# Reading a minibinder's interface with QueH

The target is epoxyqueuosine reductase QueH, a bacterial enzyme that completes the synthesis of the tRNA nucleoside queuosine.

Target sequence: MRILLHICCGVCAASVVERLRQEGYEVTGFFFNPNIHPSQEYERRLEVARQVAKRLNFPLKVGPYRPKEWLKETLPLRNEPEGGERCRVCFRLRLAETYHKLFELGGEVFTTTLTVSPHKSAQVINQIGREIGGERFLERDFKKRDGFKRSIELAKSWGLYRQDYCGCIYSLKERRKRSERRKEGM

Starting minibinder, 65 residues: NRLRERVDRLVDELYEAEIEAFERLKATVGLGEDDPAFQRADRDYERAWRRHSAVRALRARVYSQ

Computed backbone of the complex, before any changes:
Amino acid sequence: MRILLHICCGVCAASVVERLRQEGYEVTGFFFNPNIHPSQEYERRLEVARQVAKRLNFPLKVGPYRPKEWLKETLPLRNEPEGGERCRVCFRLRLAETYHKLFELGGEVFTTTLTVSPHKSAQVINQIGREIGGERFLERDFKKRDGFKRSIELAKSWGLYRQDYCGCIYSLKERRKRSERRKEGM
Amino acid sequence: NRLRERVDRLVDELYEAEIEAFERLKATVGLGEDDPAFQRADRDYERAWRRHSAVRALRARVYSQ
């Protein structure tokens, strides 16, 4: 069975691709993350995804970046806390585009690497995926069976760049506030 | 090595400039694509990330010596 895998980050994809192949899926990756800001960070994370796709030998398709459209959709939610309604819109934008491309890219079902993160609710993400794609969405919690740990181990062994914030300008602002409290450096 | 230190500082400065330009773009996105303030912020952002990209490429060449 052919599966289209939404890839939020290449490091996360490493353990997920292994697991999906063990379950008998033929994997095509889809990198679509208009939430990653600024553009240089987007390019860096895309390069990591390409490195992982090469090492694990799976096709990687790259969607349009389009950060301005992301900004427009999330602007009304600018004051929401991290992990709240703004993040739910962010997940929906990425999963909706993955479903939209499912047929074109030859997939039968789709899923996402978003559930690898220990800081993201698999229940929320899987609910959004089910709402978008119904039976076409494969519900998984990829942090189970040490999925996050396995991805980190592979990233270290391959010398991959590892991100230190979720990706969006709002999470970058929060990360920088923490750095400013620790020391004078800004 | 003074050249490496100079290039590292310039990369850091341009990263900050790219972030600042993106924040200004964010502030104008609600005005619409035809608004002159949005169009100016959009051009400034593109210039900022191009400058940052170019200096990162230069740093790579400096460090490969």

The site on QueH includes the loop residues H37 and P38 and helical surfaces around S39 to E43, P67 to L75, and I169 to R176. The binder faces it with two helices. Every binding verdict here comes from scoring interfaces in predicted structures, so neither structures nor outcomes are measured. Each design is made from the running best, initially the starting sequence, and compared with it.

## 1. Y15P/D42Y

Does the binder attach better after Y15P/D42Y?

Prediction: No, it attaches far less well.

The binder's Y15, in helix 1, rests on target P38, while its D42, in helix 2, forms a salt bridge with target K68. The variant has no reliable modelled placement. Proline may disrupt the helix and tyrosine removes a negative charge, but this design cannot separate those effects.

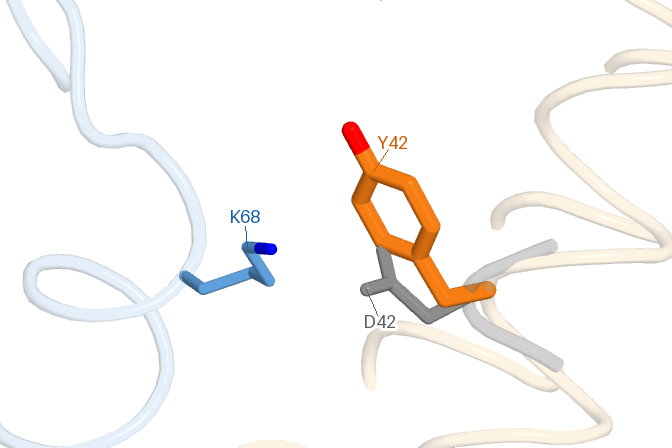
D42Y is overlaid on the earlier pose beside target K68, with the old side chain gray, the new one orange and the target blue. Dashes in these pictures mark polar contacts in a single prediction; the discussion ignores those that don't recur across predictions.

## 2. L25I

Before L25I goes on an order sheet, does it hurt binding?

Prediction: Yes, binding suffers.

L25 in binder helix 1 lies against target K68, and with isoleucine the pose becomes uncertain. Both side chains are hydrophobic, but isoleucine branches nearer the backbone, which may suit this helical position less well.

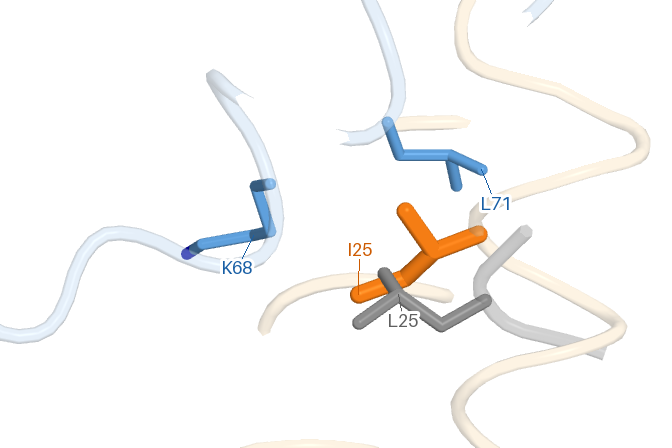
L25I is shown with target K68 and L71.

## 3. D42S

Would D42S help or hurt the interaction?

Prediction: It hurts badly.

Serine is small and neutral, so it cannot replace the salt bridge between binder D42 and target K68. No dependable pose emerges. Since this substitution stands alone, it suggests that the charge pairing matters.

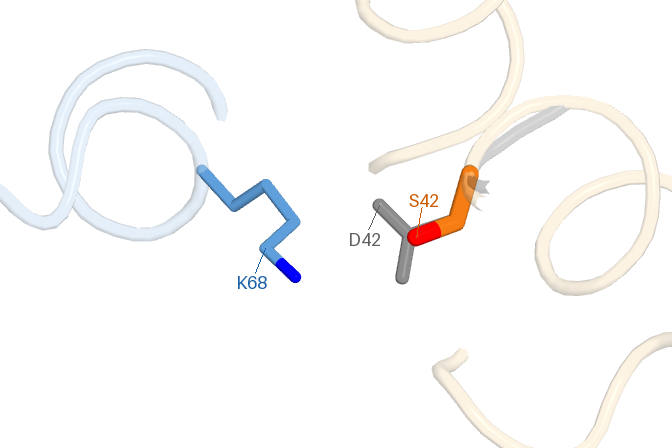
D42S is overlaid on the earlier pose beside target K68.

## 4. W49K

What consequence does W49K have for binding?

Prediction: Binding becomes much stronger.

W49 in binder helix 2 touches target S39 and makes a backbone hydrogen bond to Q40. Lysine keeps only the S39 contact, but the binder's E46 gains a salt bridge with target K68. Removing the bulky ring may let the helix settle more favorably. W49K joins the running best.

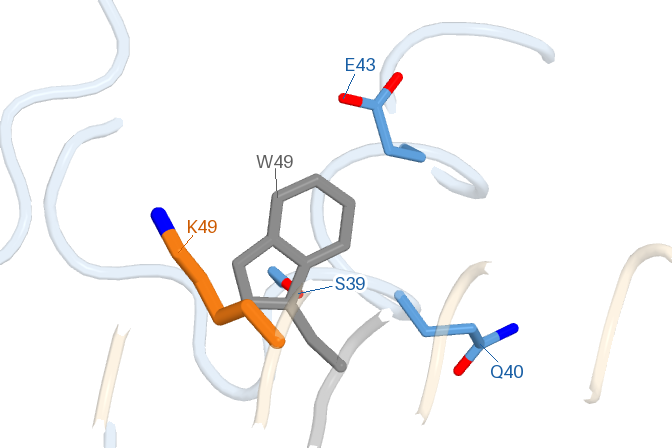
W49K is shown with target S39, Q40 and E43.

## 5. K26L/D42F

Can you say whether K26L/D42F improves attachment?

Prediction: No, attachment is far weaker.

K26 in binder helix 1 leans on target L71 and L75, close to the like charge of K173. Leucine removes that charge, while phenylalanine at binder position 42 gives up the salt bridge to target K68. The complex cannot be modelled convincingly, and either substitution could contribute.

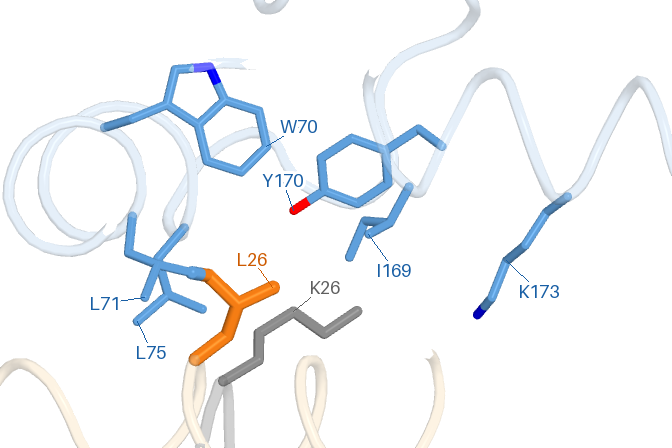
K26L is shown with target residues including L71, L75 and K173.

## 6. K26L/D42Y

Before we order K26L/D42Y, should we expect it to hurt binding?

Prediction: Yes, binding suffers severely.

The same contacts with target L71, L75 and K68 are at stake, and again the placement is uncertain. Together with D42S, this fits a need for negative charge at binder position 42, although K26L may share the blame.

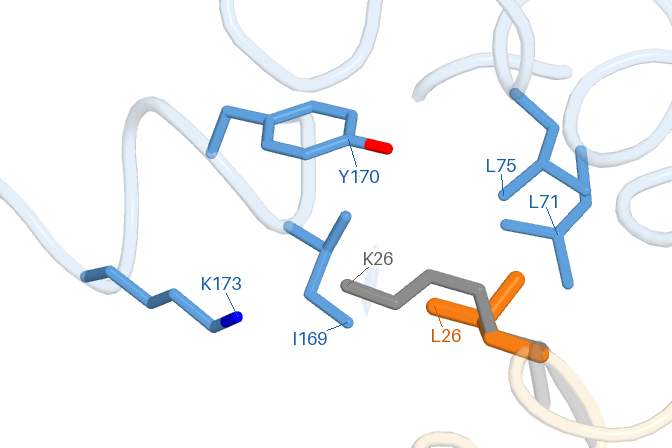
K26L is overlaid on the earlier pose near target L71, L75 and K173.

## 7. F22Q/E23V

Would F22Q/E23V help or hurt?

Prediction: It hurts greatly.

In binder helix 1, F22 nestles among target H37, P67, L71 and I169, and E23 pairs with target K173. Glutamine offers a polar group to a largely nonpolar patch, and valine cannot form a salt bridge. Either loss could explain why no clear binding position is found.

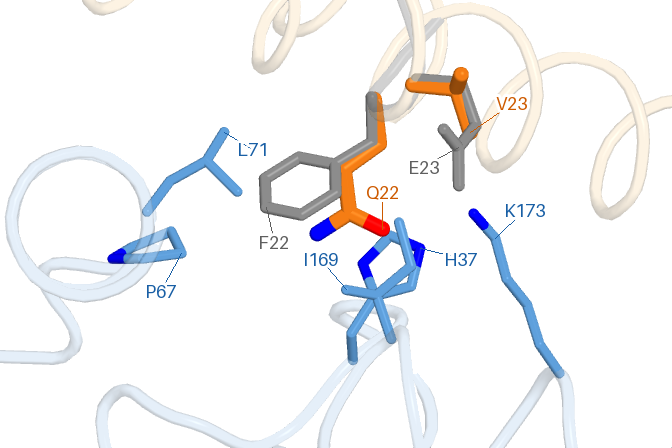
F22Q/E23V is overlaid on the earlier pose among target H37, P67, L71, I169 and K173.

## 8. I19Y

What does I19Y do to binding?

Prediction: Binding becomes much weaker.

I19 in binder helix 1 contacts target P38. Tyrosine instead reaches target I169, L172 and R176. Touching more residues need not mean fitting better, and the larger ring may be awkward in this space.

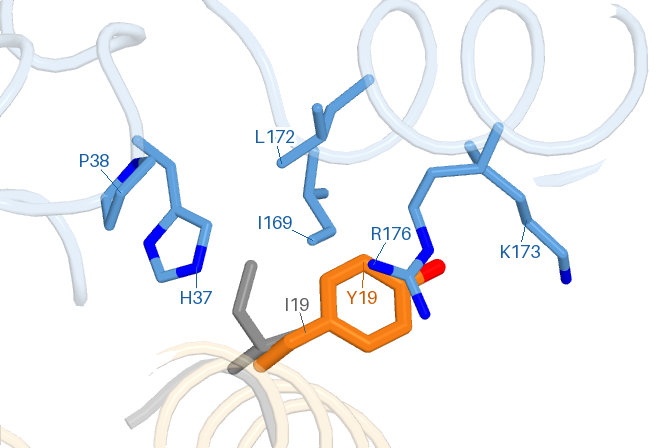
I19Y is shown with target residues including P38, I169, L172 and R176.

## 9. S53A

After S53A, does the binder attach better than before?

Prediction: Yes, it attaches better.

Neither serine nor alanine at this helix 2 position steadily touches QueH. Elsewhere, binder H52 gains a hydrogen bond to target Q40 and binder R56 a salt bridge with target E43, while binder I19 leaves target P38. Alanine favors helices, so the benefit may come indirectly from steadying this segment. S53A is carried forward with W49K.

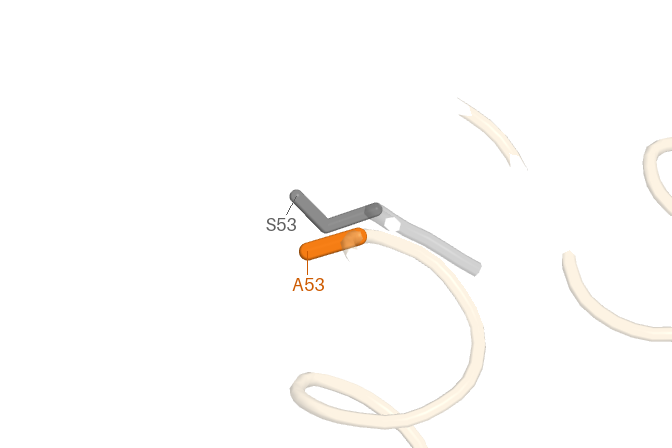
S53A is shown with no target residue near enough to draw.

## 10. E18D/K26E

Before E18D/K26E is ordered, tell me: does it hurt binding?

Prediction: Yes, binding suffers.

In binder helix 1, D18 retains glutamate's contacts with target P38 and S39 and adds a hydrogen bond to the Q40 backbone. The binder's E26 keeps target L71 and loses L75, gaining a hydrogen bond to Y170 and salt bridges with R78 and K173. Meanwhile, binder R56 loses its packing on target Q40 and its bridge to E43. The losses may outweigh the attractive new pairings, though neither substitution is isolated.

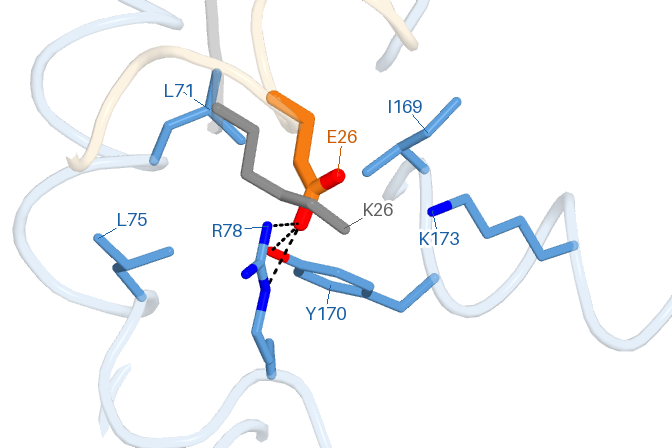
K26E is shown with target residues including L75, R78, Y170 and K173.

## 11. K26L

Would K26L alone help or hurt the interaction?

Prediction: It hurts.

Leucine removes the like charge near target K173 and still touches L71, but it misses L75. Glutamate at this binder position also loses that contact, suggesting that lysine's long hydrocarbon stem is useful despite its charge.

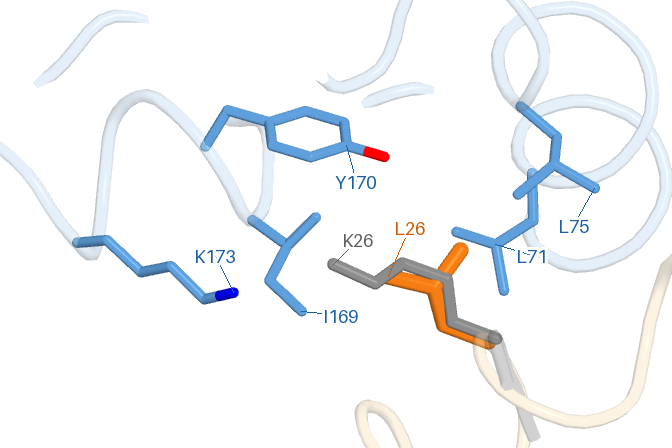
K26L is shown with target L71, L75, I169, Y170 and K173.

## 12. E23R

What consequence does E23R have?

Prediction: Binding weakens sharply.

The binder's E23 forms a salt bridge with target K173. Arginine lies against target I169 instead and brings positive charge near R176, while binder K26 slips off target L75. Reversing the charge probably turns attraction into repulsion on this basic surface.

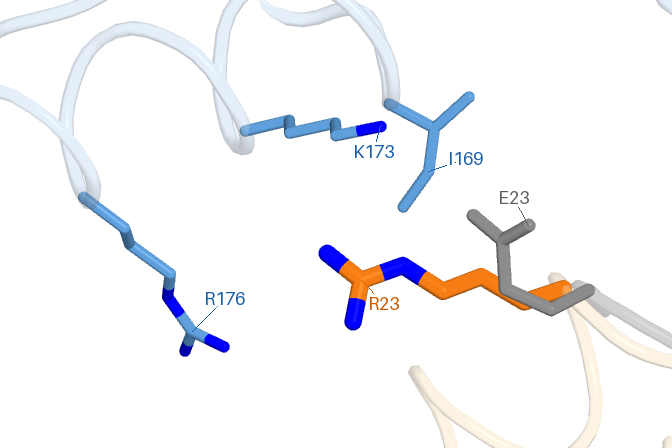
E23R is shown with target I169, K173 and R176.

## 13. E16I/R56D

Does the binder hold on better after E16I/R56D?

Prediction: No, it holds far less well.

E16 in binder helix 1 pairs with target R176, and R56 in binder helix 2 touches target Q40 and pairs with E43. Isoleucine cannot make the first pairing, and aspartate would put an acid beside an acid in the second. No trustworthy pose results, and each substitution's share is unknown.

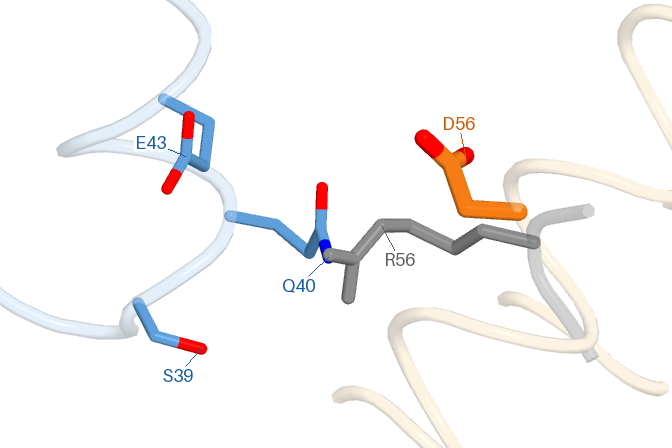
R56D is shown with target S39, Q40 and E43.

## 14. I19D

If we order I19D, should we expect binding to suffer?

Prediction: Yes, severely.

In the running best, I19 rests on target L172. Aspartate forms a hydrogen bond to target H37 and a salt bridge with R176, but binder E16 loses its own bridge to that arginine. Binder E18 and L25 also lose packing on target P38 and K68, respectively. Taken with I19Y, this suggests a preference for a moderately sized nonpolar side chain.

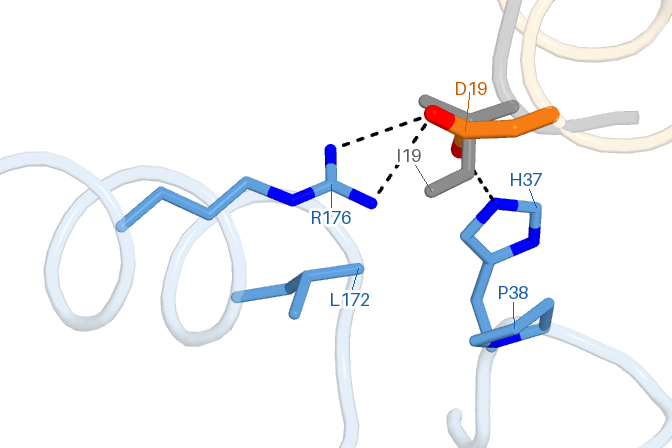
I19D is shown with target H37, P38, L172 and R176.

## 15. Y15F

Would Y15F help or hurt?

Prediction: It hurts a great deal.

Both rings at binder position 15 sit against target P38, and only a hydroxyl is removed. The modelled contacts do not explain so large a loss.

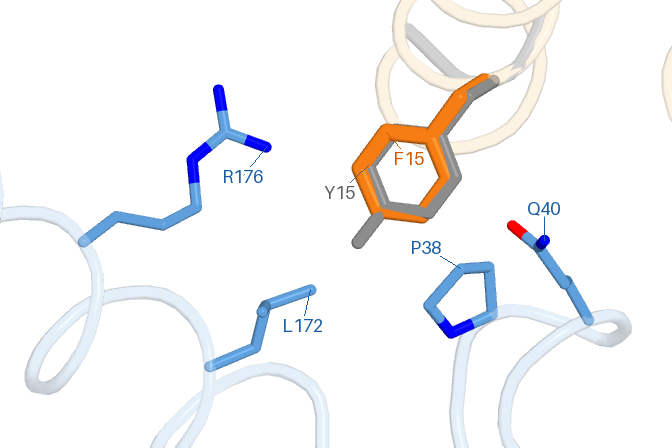
Y15F is shown with target P38, Q40, L172 and R176.

## 16. E18Y

How does E18Y affect binding?

Prediction: Binding becomes far weaker.

The binder's E18 lies against target P38 and hydrogen bonds to both the backbone and side chain of S39. Tyrosine leaves the pose unresolved. A bulky phenol probably cannot reproduce a carboxylate's hydrogen bonding at the start of this target helix.

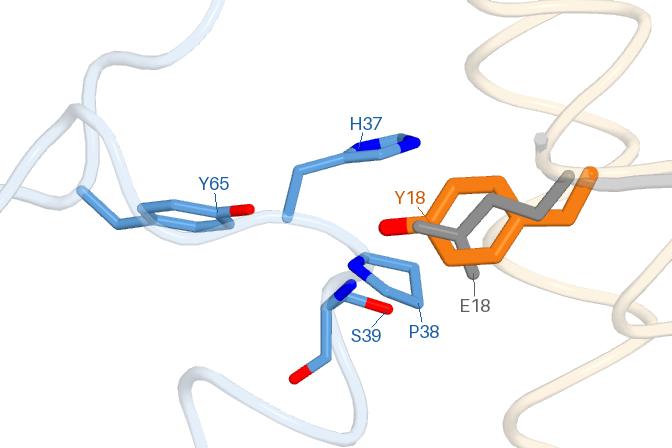
E18Y is overlaid on the earlier pose near target H37, P38, S39 and Y65.

## 17. F22Y

Could you say whether the binder attaches better after F22Y?

Prediction: No, about as before.

Tyrosine preserves the ring's contacts with target H37, P67, L71 and I169 and adds a hydrogen bond to the P67 backbone. That bond may merely repay the cost of taking the hydroxyl out of water. The running best keeps F22.

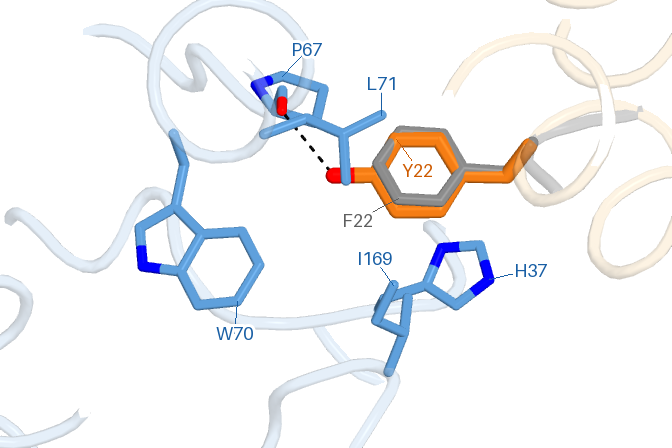
F22Y is shown with target H37, P67, W70, L71 and I169.

## 18. E46D/K49L

Before E46D/K49L goes on the order sheet, does it hurt binding?

Prediction: No, it actually helps.

In binder helix 2, D46 maintains the salt bridge with target K68, while L49 only grazes target S39, where lysine sits more closely. Binder Y15, E18 and I19 gain packing on target Q40, S39 and P38, respectively. Better seating of helix 1 may explain the gain, but neither substitution can be credited alone. Both are carried forward.

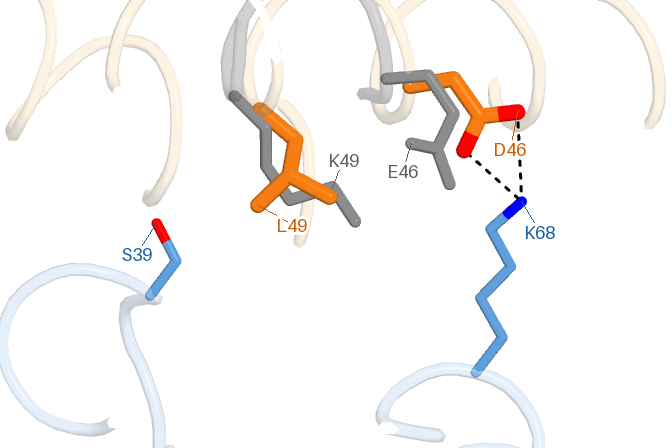
E46D/K49L is shown with target S39 and K68.

## What does QueH want from a binder?

The overall best design carries E46D/W49L/S53A relative to the start and is predicted to bind far better, with a confidently modelled interface.

Final sequence: NRLRERVDRLVDELYEAEIEAFERLKATVGLGEDDPAFQRADRDYDRALRRHAAVRALRARVYSQ

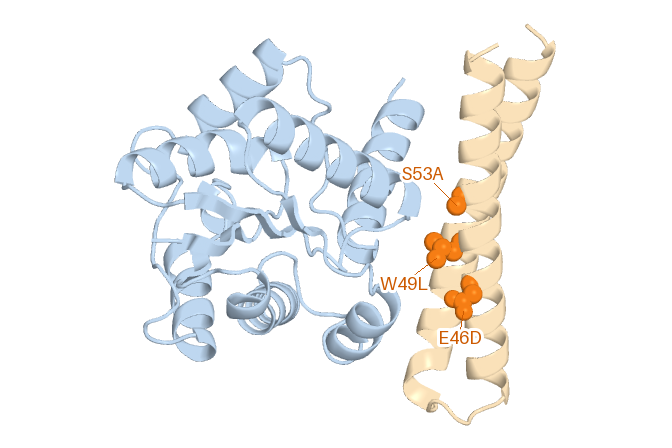
The final complex shows the target in pale blue and the binder in pale orange, with side chains that differ from the start as orange spheres.

On binder helix 1, the predictions favor phenylalanine or tyrosine at 22, against target H37, P67, L71 and I169. Around target P38 and S39, they favor tyrosine at binder position 15, glutamate at 18 and isoleucine at 19. Leucine at 25 and a long lysine at 26 suit the target surface from K68 to L75.

They also favor complementary charges: binder acids at 42 and 46 face target K68, and the binder's E16 and R56, varied only together, face target R176 and E43. An acid at binder position 23 is preferred near target K173, although that bridge is absent from the final model. On helix 2, alanine is favored at 53, and designs with lysine or leucine at 49 outrank those with tryptophan.

The predictions argue against neutralizing binder position 42, making 23 positive, placing a large ring at 18 or 19, or putting an acid at 19. Even conservative substitutions need checking, since both Y15F and L25I weaken predicted binding.